# A nanobody against bacterial acylphosphatase

Our target is a bacterial acylphosphatase, a small enzyme that hydrolyzes acyl phosphates, and our binder is a 118-residue nanobody.

Target sequence: MQDGPRTSLQARIQGRVQGVGFRFFVLREARGLGLTGTVANRPDGSVEVKAAGGREALEELLGRLRRGPTLSRVDHVEVQWDIPLPDMSEFTIEF

Starting nanobody: QVQLVESGGGLVQAGGSLRLSCAASGSTFSFFVSGWYRQAPGKQRDFLAVIIFDGSTSYADSVKGRFTISRDNAKNTAYLQMNSLKVEDTAVYYCAAGDEDSDEMNYWGQGTQVTVSS

Predicted starting complex, target first:
């Protein structure tokens, strides 16, 4: 059930965020919020999240991304809203 | 030392099915995360499917609806059921696994060849 208009975002999370279970954390949080999209590690050491769904759910996801899982240290989260994304039926992890 | 061994590959006609197995050696090893990848000649290794510790799964779009990942923790074995195979599915298939402390695949098998003929 969607709350509010559907939209999208792309987030890039910087810090000690790779190799600490960050992608598993994002997958669980995004799916629990009913969002679709992907999460991937990037070669520059960041984690990239592309997510679509209700605005309130996306804002909640961002708050969770800024905390991260216990073993991480999140230094910065860069966010772009309203990014064109392909239609996706679920949230997936990229290895 | 953990070793992953794939089996179940071979030659199959287009439209057919195969089930790949990935067995882990070692009495103390458990799959925390398990995945399947493939690599066609001259191409990069492509992600296909992953199953994580809580049983949740993710699939590449190219195989969604045709491939199913599963595991049997009692047997330390992961599986990839491949249905509706296409010639473009021809590749060496690799299983991979990771431990609890990382979301990375730290263990890799040597691969099993899958060849789909028209």
């Amino acid at each position: 059930m969607q709350d509010g208009p559907r939209t999208s975002l792309q987030a890039r999370i910087q810090g000690r965020v790779q190799g600490v279970g960050f992608r598993f954390f994002v997958l669980r949080e995004a799916r629990g919020l009913g969002l679709t999209g992907t999460v991937a590690n990037r070669p520059d050491g960041s984690v990239e999240v592309k997510a679509a769904g209700g605005r309130e759910a996306l804002e909640e996801l961002l708050g969770r991304l800024r905390r991260g899982p216990t073993l991480s240290r999140v230094d910065h989260v860069e966010v772009q809203w309203d990014i064109p994304l392909p239609d996706m039926s679920e949230f997936t992890i990229e290895f | 030392q953990v070793q992953l061994v794939e089996s179940g590959g071979g030659l199959v006609q287009a439209g057919g099915s195969l089930r790949l197995s990935c067995a882990a050696s070692g009495s103390t090893f458990s799959f925390f995360v398990s995945g399947w990848y493939r690599q066609a000649p001259g191409k990069q290794r492509d992600f296909l499917a992953v199953i994580i510790f809580d049983g949740s799964t993710s699939y590449a779009d190219s195989v969604k609806g045709r491939f199913t990942i599963s595991r049997d923790n009692a047997k330390n074995t992961a599986y990839l059921q491949m249905n509706s195979l296409k010639v473009e599915d021809t590749a060496v298939y690799y299983c991979a696994a990771g431990d609890e402390d990382s979301d990375e695949m730290n263990y890799w098998g040597q691969g099993t060849q899958v060849t789909v003929s028209s």

Every structure and every effect on binding here is computed, and none is measured. Numbering runs sequentially along each chain, without an antibody scheme, and residues are the nanobody's unless labelled as the target's.

The starting design covers a target helix and a neighboring strand. In CDR1, F32 and V33 rest against target F24, and V33 also reaches target F95. In CDR2, V50 meets target F95, F53 lies against target R28, and S58 against target T92. In CDR3, M105 touches target F95, while D103 sits at the start of the helix, forming a salt bridge with target R23 and hydrogen bonds to the backbone of target F22 and R23.

Each variant is compared with the parent, the best design so far.

## CDR2 and the target helix

Q: S56 in CDR2 only grazes target R31. What does S56L do?

A: It brings a large predicted gain and becomes the parent. L56 lies against target R28, while S58 gains a hydrogen bond to the backbone of target I93 and framework K64 reaches target E90. Arginine has a hydrocarbon stem beneath its charged tip, and leucine probably covers that stem as serine cannot.

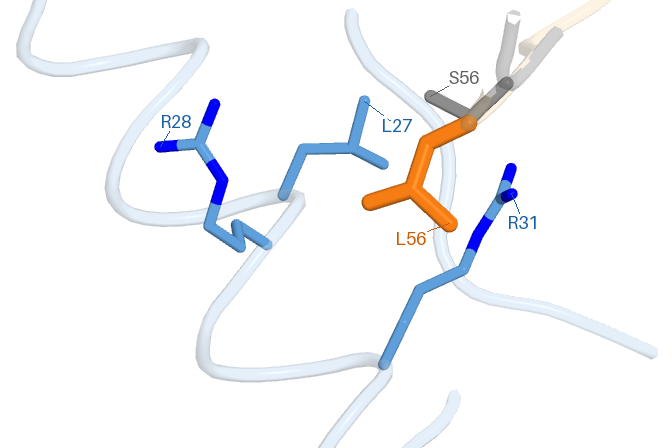
S56L beside target L27, R28 and R31, with the old side chain gray, the new one orange and target residues blue. Here and below, any dashes link polar atoms that lie close in one sampled model; the description keeps to bonds found in a majority of the models.

## The CDR3 acids and the flank of CDR2

Q: In CDR3, E100 has no consistent partner, D101 touches target L71 and bonds backbone to backbone with target G21, and D103 holds target R23. What if E100I, D101V and D103Q remove all three charges?

A: Predicted binding is essentially unchanged, and the parent stays. I100 finds no partner, V101 loses the backbone bond, and Q103 trades the aspartate's bonds for contact with target L71. New contacts may compensate, since Y37 reaches target F95, and I52 and D54 lean on target R28.

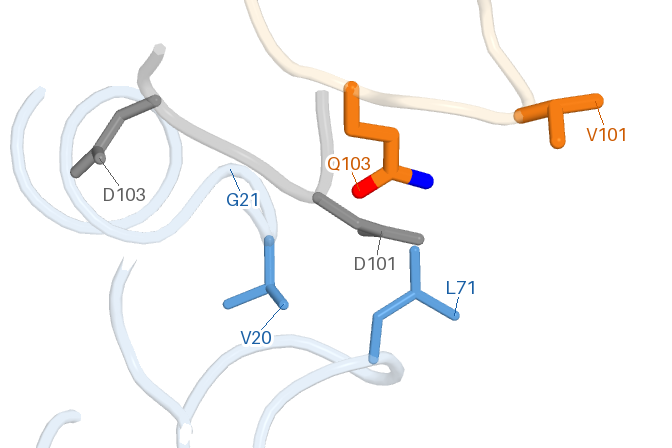
D103Q and D101V near target V20, G21 and L71, with the old binder laid onto the new pose.

Q: Y59 in CDR2 brushes target T92. Does Y59F, which removes its hydroxyl, matter?

A: The predicted effect is neutral, so the mutation is left behind. F59 has no lasting contact with the target, which suggests that the hydroxyl contributes little.

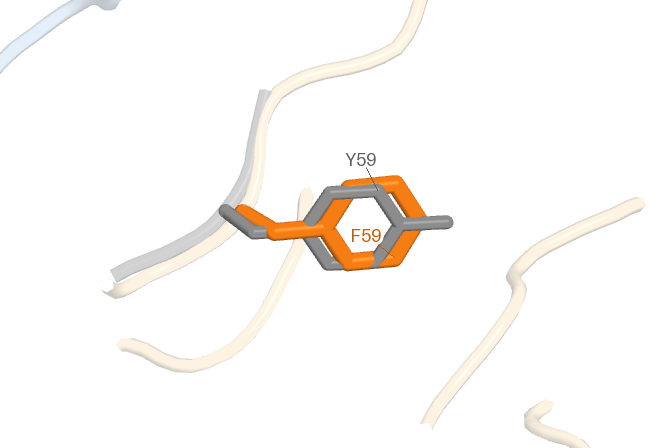
Y59F, with no target residue close enough to be drawn.

Q: T57 hydrogen-bonds to target R31 through its backbone, D101 bonds to target G21, and D103 to target F22 and R23. How do T57Y, D101Y and D103Q fare together?

A: Predicted affinity falls. Y57 keeps its bond, as a backbone interaction can after a side-chain swap. Y101 and Q103 only skim the target, and K64 leaves target E90, although E104 picks up target G19. The lost CDR3 bonds are a plausible cause, but the three mutations cannot be separated.

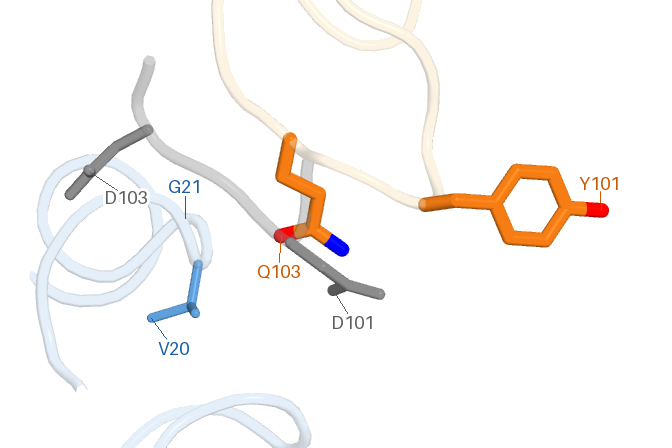
D103Q and D101Y near target V20 and G21, with the old binder laid onto the new pose.

Q: D99 in CDR3 makes no regular contact with the target. What happens when D99P restricts its backbone?

A: There is no appreciable predicted change, and we keep the parent. P99 also stays clear of the target, and the contact between K64 and target E90 lapses. The loop appears to tolerate proline here without profiting from it.

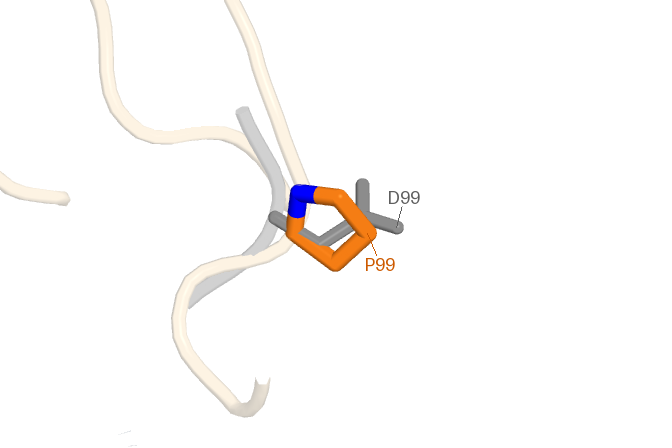
D99P, with no target residue near enough to appear.

## Around target F24, R28 and the strand

Q: V33 in CDR1 rests against the ring of target F24. What follows from V33M, a longer hydrophobic side chain?

A: Predicted binding is sharply reduced. The variant cannot be placed reliably on the target, so we have no new contacts to read. A reasonable inference is that the space beside the ring is too tight for methionine.

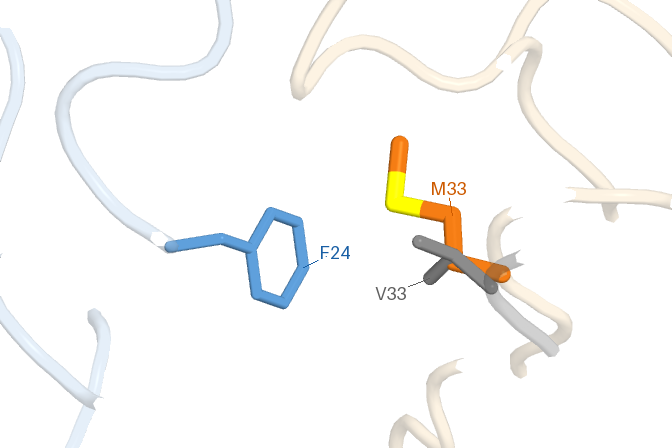
V33M beside target F24.

Q: D54 in CDR2 forms a salt bridge with target R28, while D101 and D103 hold target G21 through R23. What do D54E, D101Y and D103Y do?

A: They are predicted to destabilize the complex. E54 keeps the charge but loses the salt bridge. Y101 brushes target L71 and Y103 lies against target G21, neither with the aspartates' bonds, and S58 loses its bond to target I93. With so many polar links gone, no one mutation can be blamed.

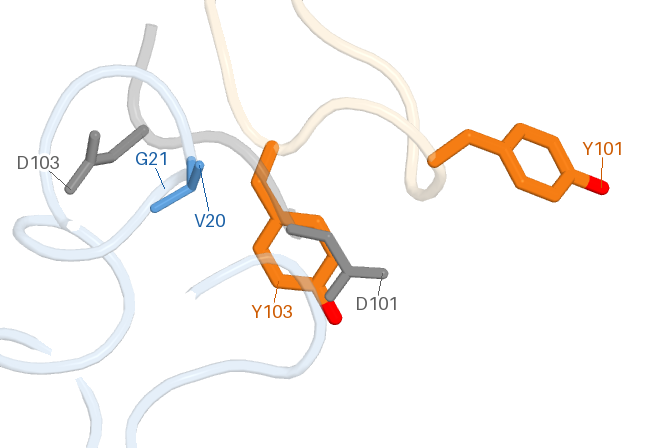
D103Y and D101Y near target V20 and G21, with the old binder laid onto the new pose.

Q: I52 in CDR2 also contacts target F24. I52L keeps the same atoms but moves the branch point. Does that register?

A: Predicted binding is improved, and this is the new parent. L52 still contacts target F24, while M105 loosens from target F95. The contacts do not explain the gain, though leucine's shape may simply fit better.

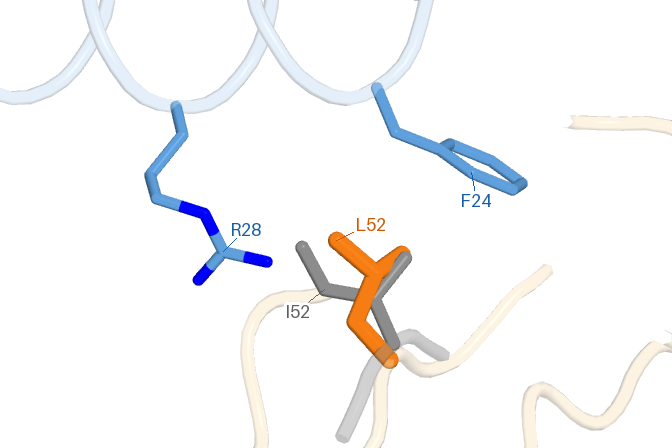
I52L beside target F24 and R28.

Q: With L52 now against target F24, how does the aromatic ring of L52F compare?

A: The result is a large predicted loss. F52 reaches target F24, L27 and R28, and M105 returns to target F95, but V50 loses target F24 and S58 loses its bond to target I93. The ring probably pushes its neighbors out of position, so touching more residues need not mean fitting better.

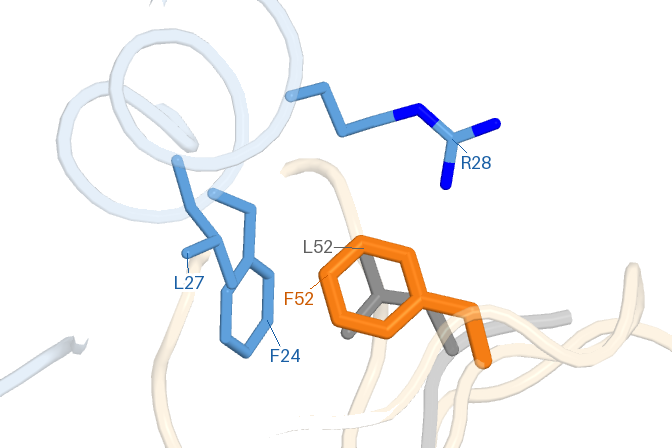
L52F among target F24, L27 and R28.

Q: S58 hydrogen-bonds to the backbone of target I93, in the strand. What does S58D do there?

A: Predicted affinity falls steeply, and no dependable model of the complex emerges. A serine hydroxyl can donate a hydrogen bond, whereas a charged aspartate only accepts. The new charge may also be hard to bury, especially near target E90.

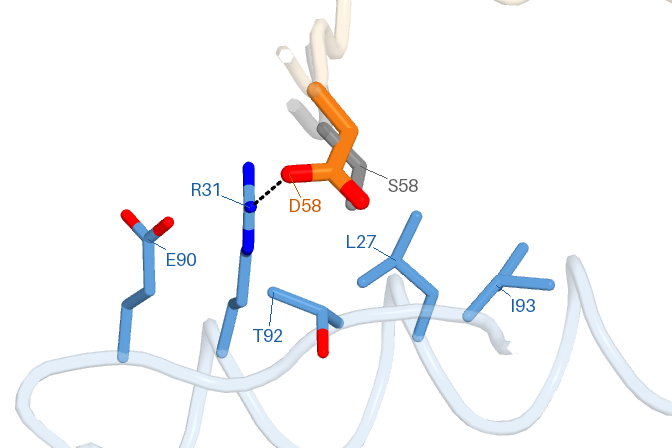
S58D with target L27, R31, E90, T92 and I93.

## Where the loops meet the site

Q: T57 bonds through its backbone to target R31. In CDR3, S102 skims target G19, V20 and G21, and M105 lightly touches target F95. What comes of T57A, S102T and M105L?

A: The predicted effect is positive, and all three are carried forward. A57 keeps the backbone bond, and T102 and L105 make the same light contacts as before. Nothing in the contacts accounts for the gain or singles out one mutation.

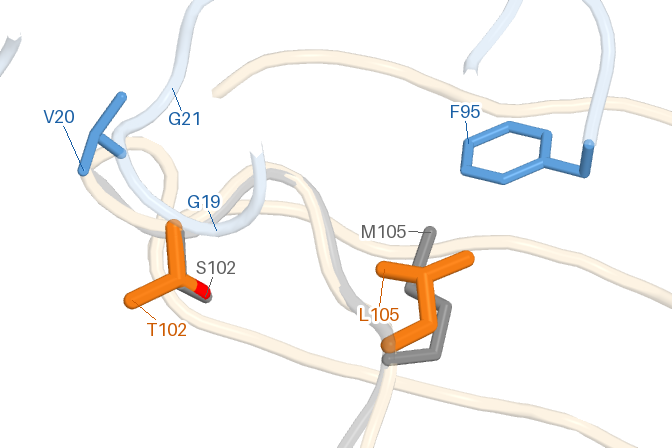
S102T and M105L near target G19, V20, G21 and F95.

Q: In this parent, V33 contacts target F24, F53 has no consistent partner, and E100 lies against target F24 while forming a salt bridge with target R28. What if V33A, F53T and E100D shrink all three?

A: The set is predicted to stabilize the complex and becomes the parent. A33 and D100 keep their predecessors' contacts, T53 adds a hydrogen bond to target R28, and L52 now reaches target L27. Smaller side chains may let the loops settle closer to the helix, though the credit belongs to the group.

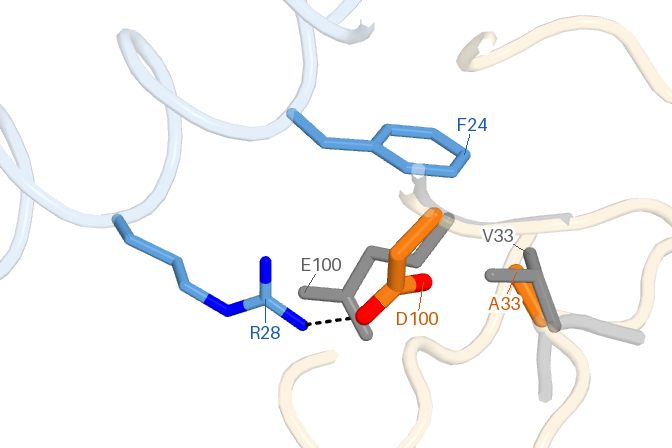
E100D and V33A beside target F24 and R28.

Q: D103 still contacts target G21, R23 and F24, with its salt bridge and hydrogen bonds intact. What does D103L, similar in shape but uncharged, do alone?

A: It causes a large predicted loss, with no trustworthy placement on the target. The first turn of a helix exposes backbone NH groups, and aspartate can accept their hydrogen bonds while pairing with target R23. Leucine does neither, which is the likely reason. The earlier neutral variant containing D103Q suggests, however, that other changes can sometimes make up for the aspartate.

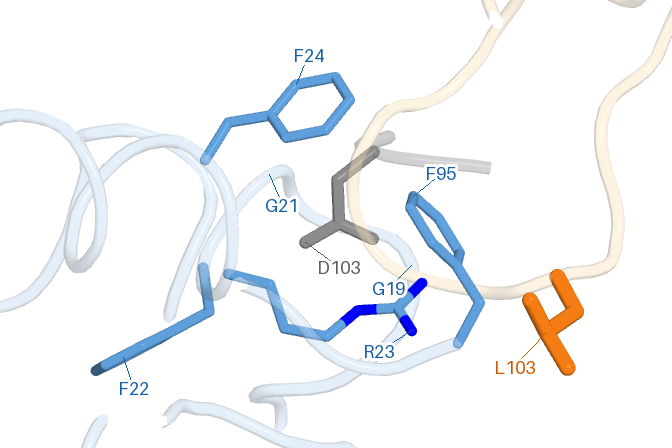
D103L near target G21, F22, R23 and F24, with the variant laid onto the earlier design's pose.

Q: Y59 brushes target T92, T102 skims target G19 through G21, and L105 now sits against target F95. How do Y59F, T102E and L105I fare?

A: Predicted binding is greatly reduced. F59 and E102 keep the light contacts, but I105 draws back from target F95 and D100 loses its packing with target F24. Y59F alone was neutral in an earlier parent, so suspicion falls on the added charge at 102, the changed branching at 105, or both.

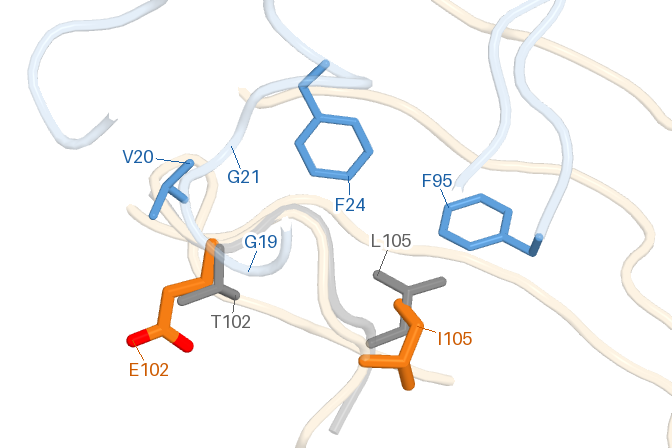
T102E and L105I near target G19, V20, G21, F24 and F95.

Q: A33 touches target F24, while D100 and D103 form salt bridges with target R28 and R23, respectively. What follows from A33L, D100N and D103Q?

A: The predicted effect is strongly negative. L33 still meets target F24, but N100 disengages and Q103 only grazes the target. T53 loses its bond to target R28, L52 leaves target L27, and V50 leaves target F95. A new salt bridge from E104 to target R23 is not enough to compensate. Both the lost charges and crowding at 33 could contribute.

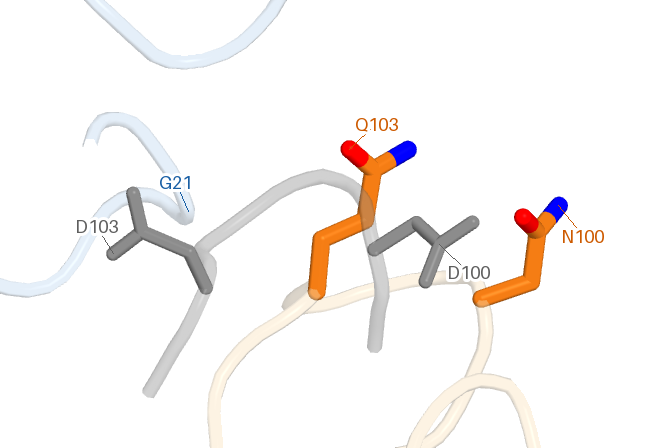
D103Q and D100N near target G21, with the old binder laid onto the new pose.

Q: L52 lies against target F24, L27 and R28. What does the polar amide of L52Q do in that space?

A: Predicted affinity drops a long way. Q52 keeps target F24 and hydrogen-bonds to target R28, but it loses target L27, and both T53 and D100 lose their bonds to target R28. Glutamine seems to give up hydrophobic packing and displace the arginine's existing partners.

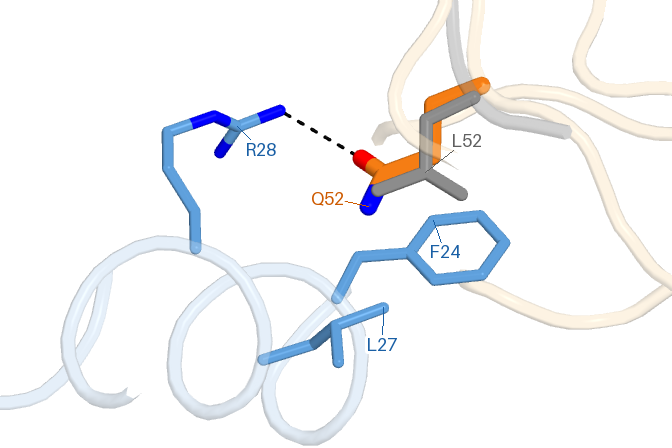
L52Q among target F24, L27 and R28.

## What the target wants

The best design carries V33A, I52L, F53T, S56L, T57A, E100D, S102T and M105L. Its predicted binding is greatly improved over the start, and its interface is modelled with confidence.

Final nanobody: QVQLVESGGGLVQAGGSLRLSCAASGSTFSFFASGWYRQAPGKQRDFLAVILTDGLASYADSVKGRFTISRDNAKNTAYLQMNSLKVEDTAVYYCAAGDDDTDELNYWGQGTQVTVSS

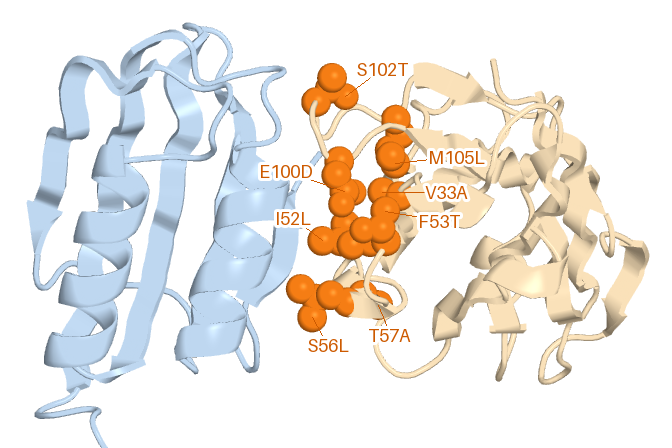
The whole final complex, with the target pale blue, the binder pale orange and side chains that differ from the start as orange spheres.

The predictions favor closely fitted hydrophobic side chains along the helix. Leucine at 52 covers target F24, L27 and R28, and leucine at 56 covers target L27, R28 and R31. Position 33 suits a small residue, alanine or valine, beside target F24, while F47, V50 and L105 surround target F95.

Around this core, they favor short polar partners. T53, D54 and D100 engage target R28, and D103 pairs with target R23 while capping the helix. At the strand, S58 bonds to target I93, and K64 forms a salt bridge with target E90. The backbones of A57 and D101 bond to target R31 and G21.

The clearest things to avoid, each a large predicted loss on its own, are methionine at 33, phenylalanine or glutamine at 52, aspartate at 58 and leucine at 103. Throughout, the predictions favor side chains that fill the available space and leave their neighbors' bonds intact.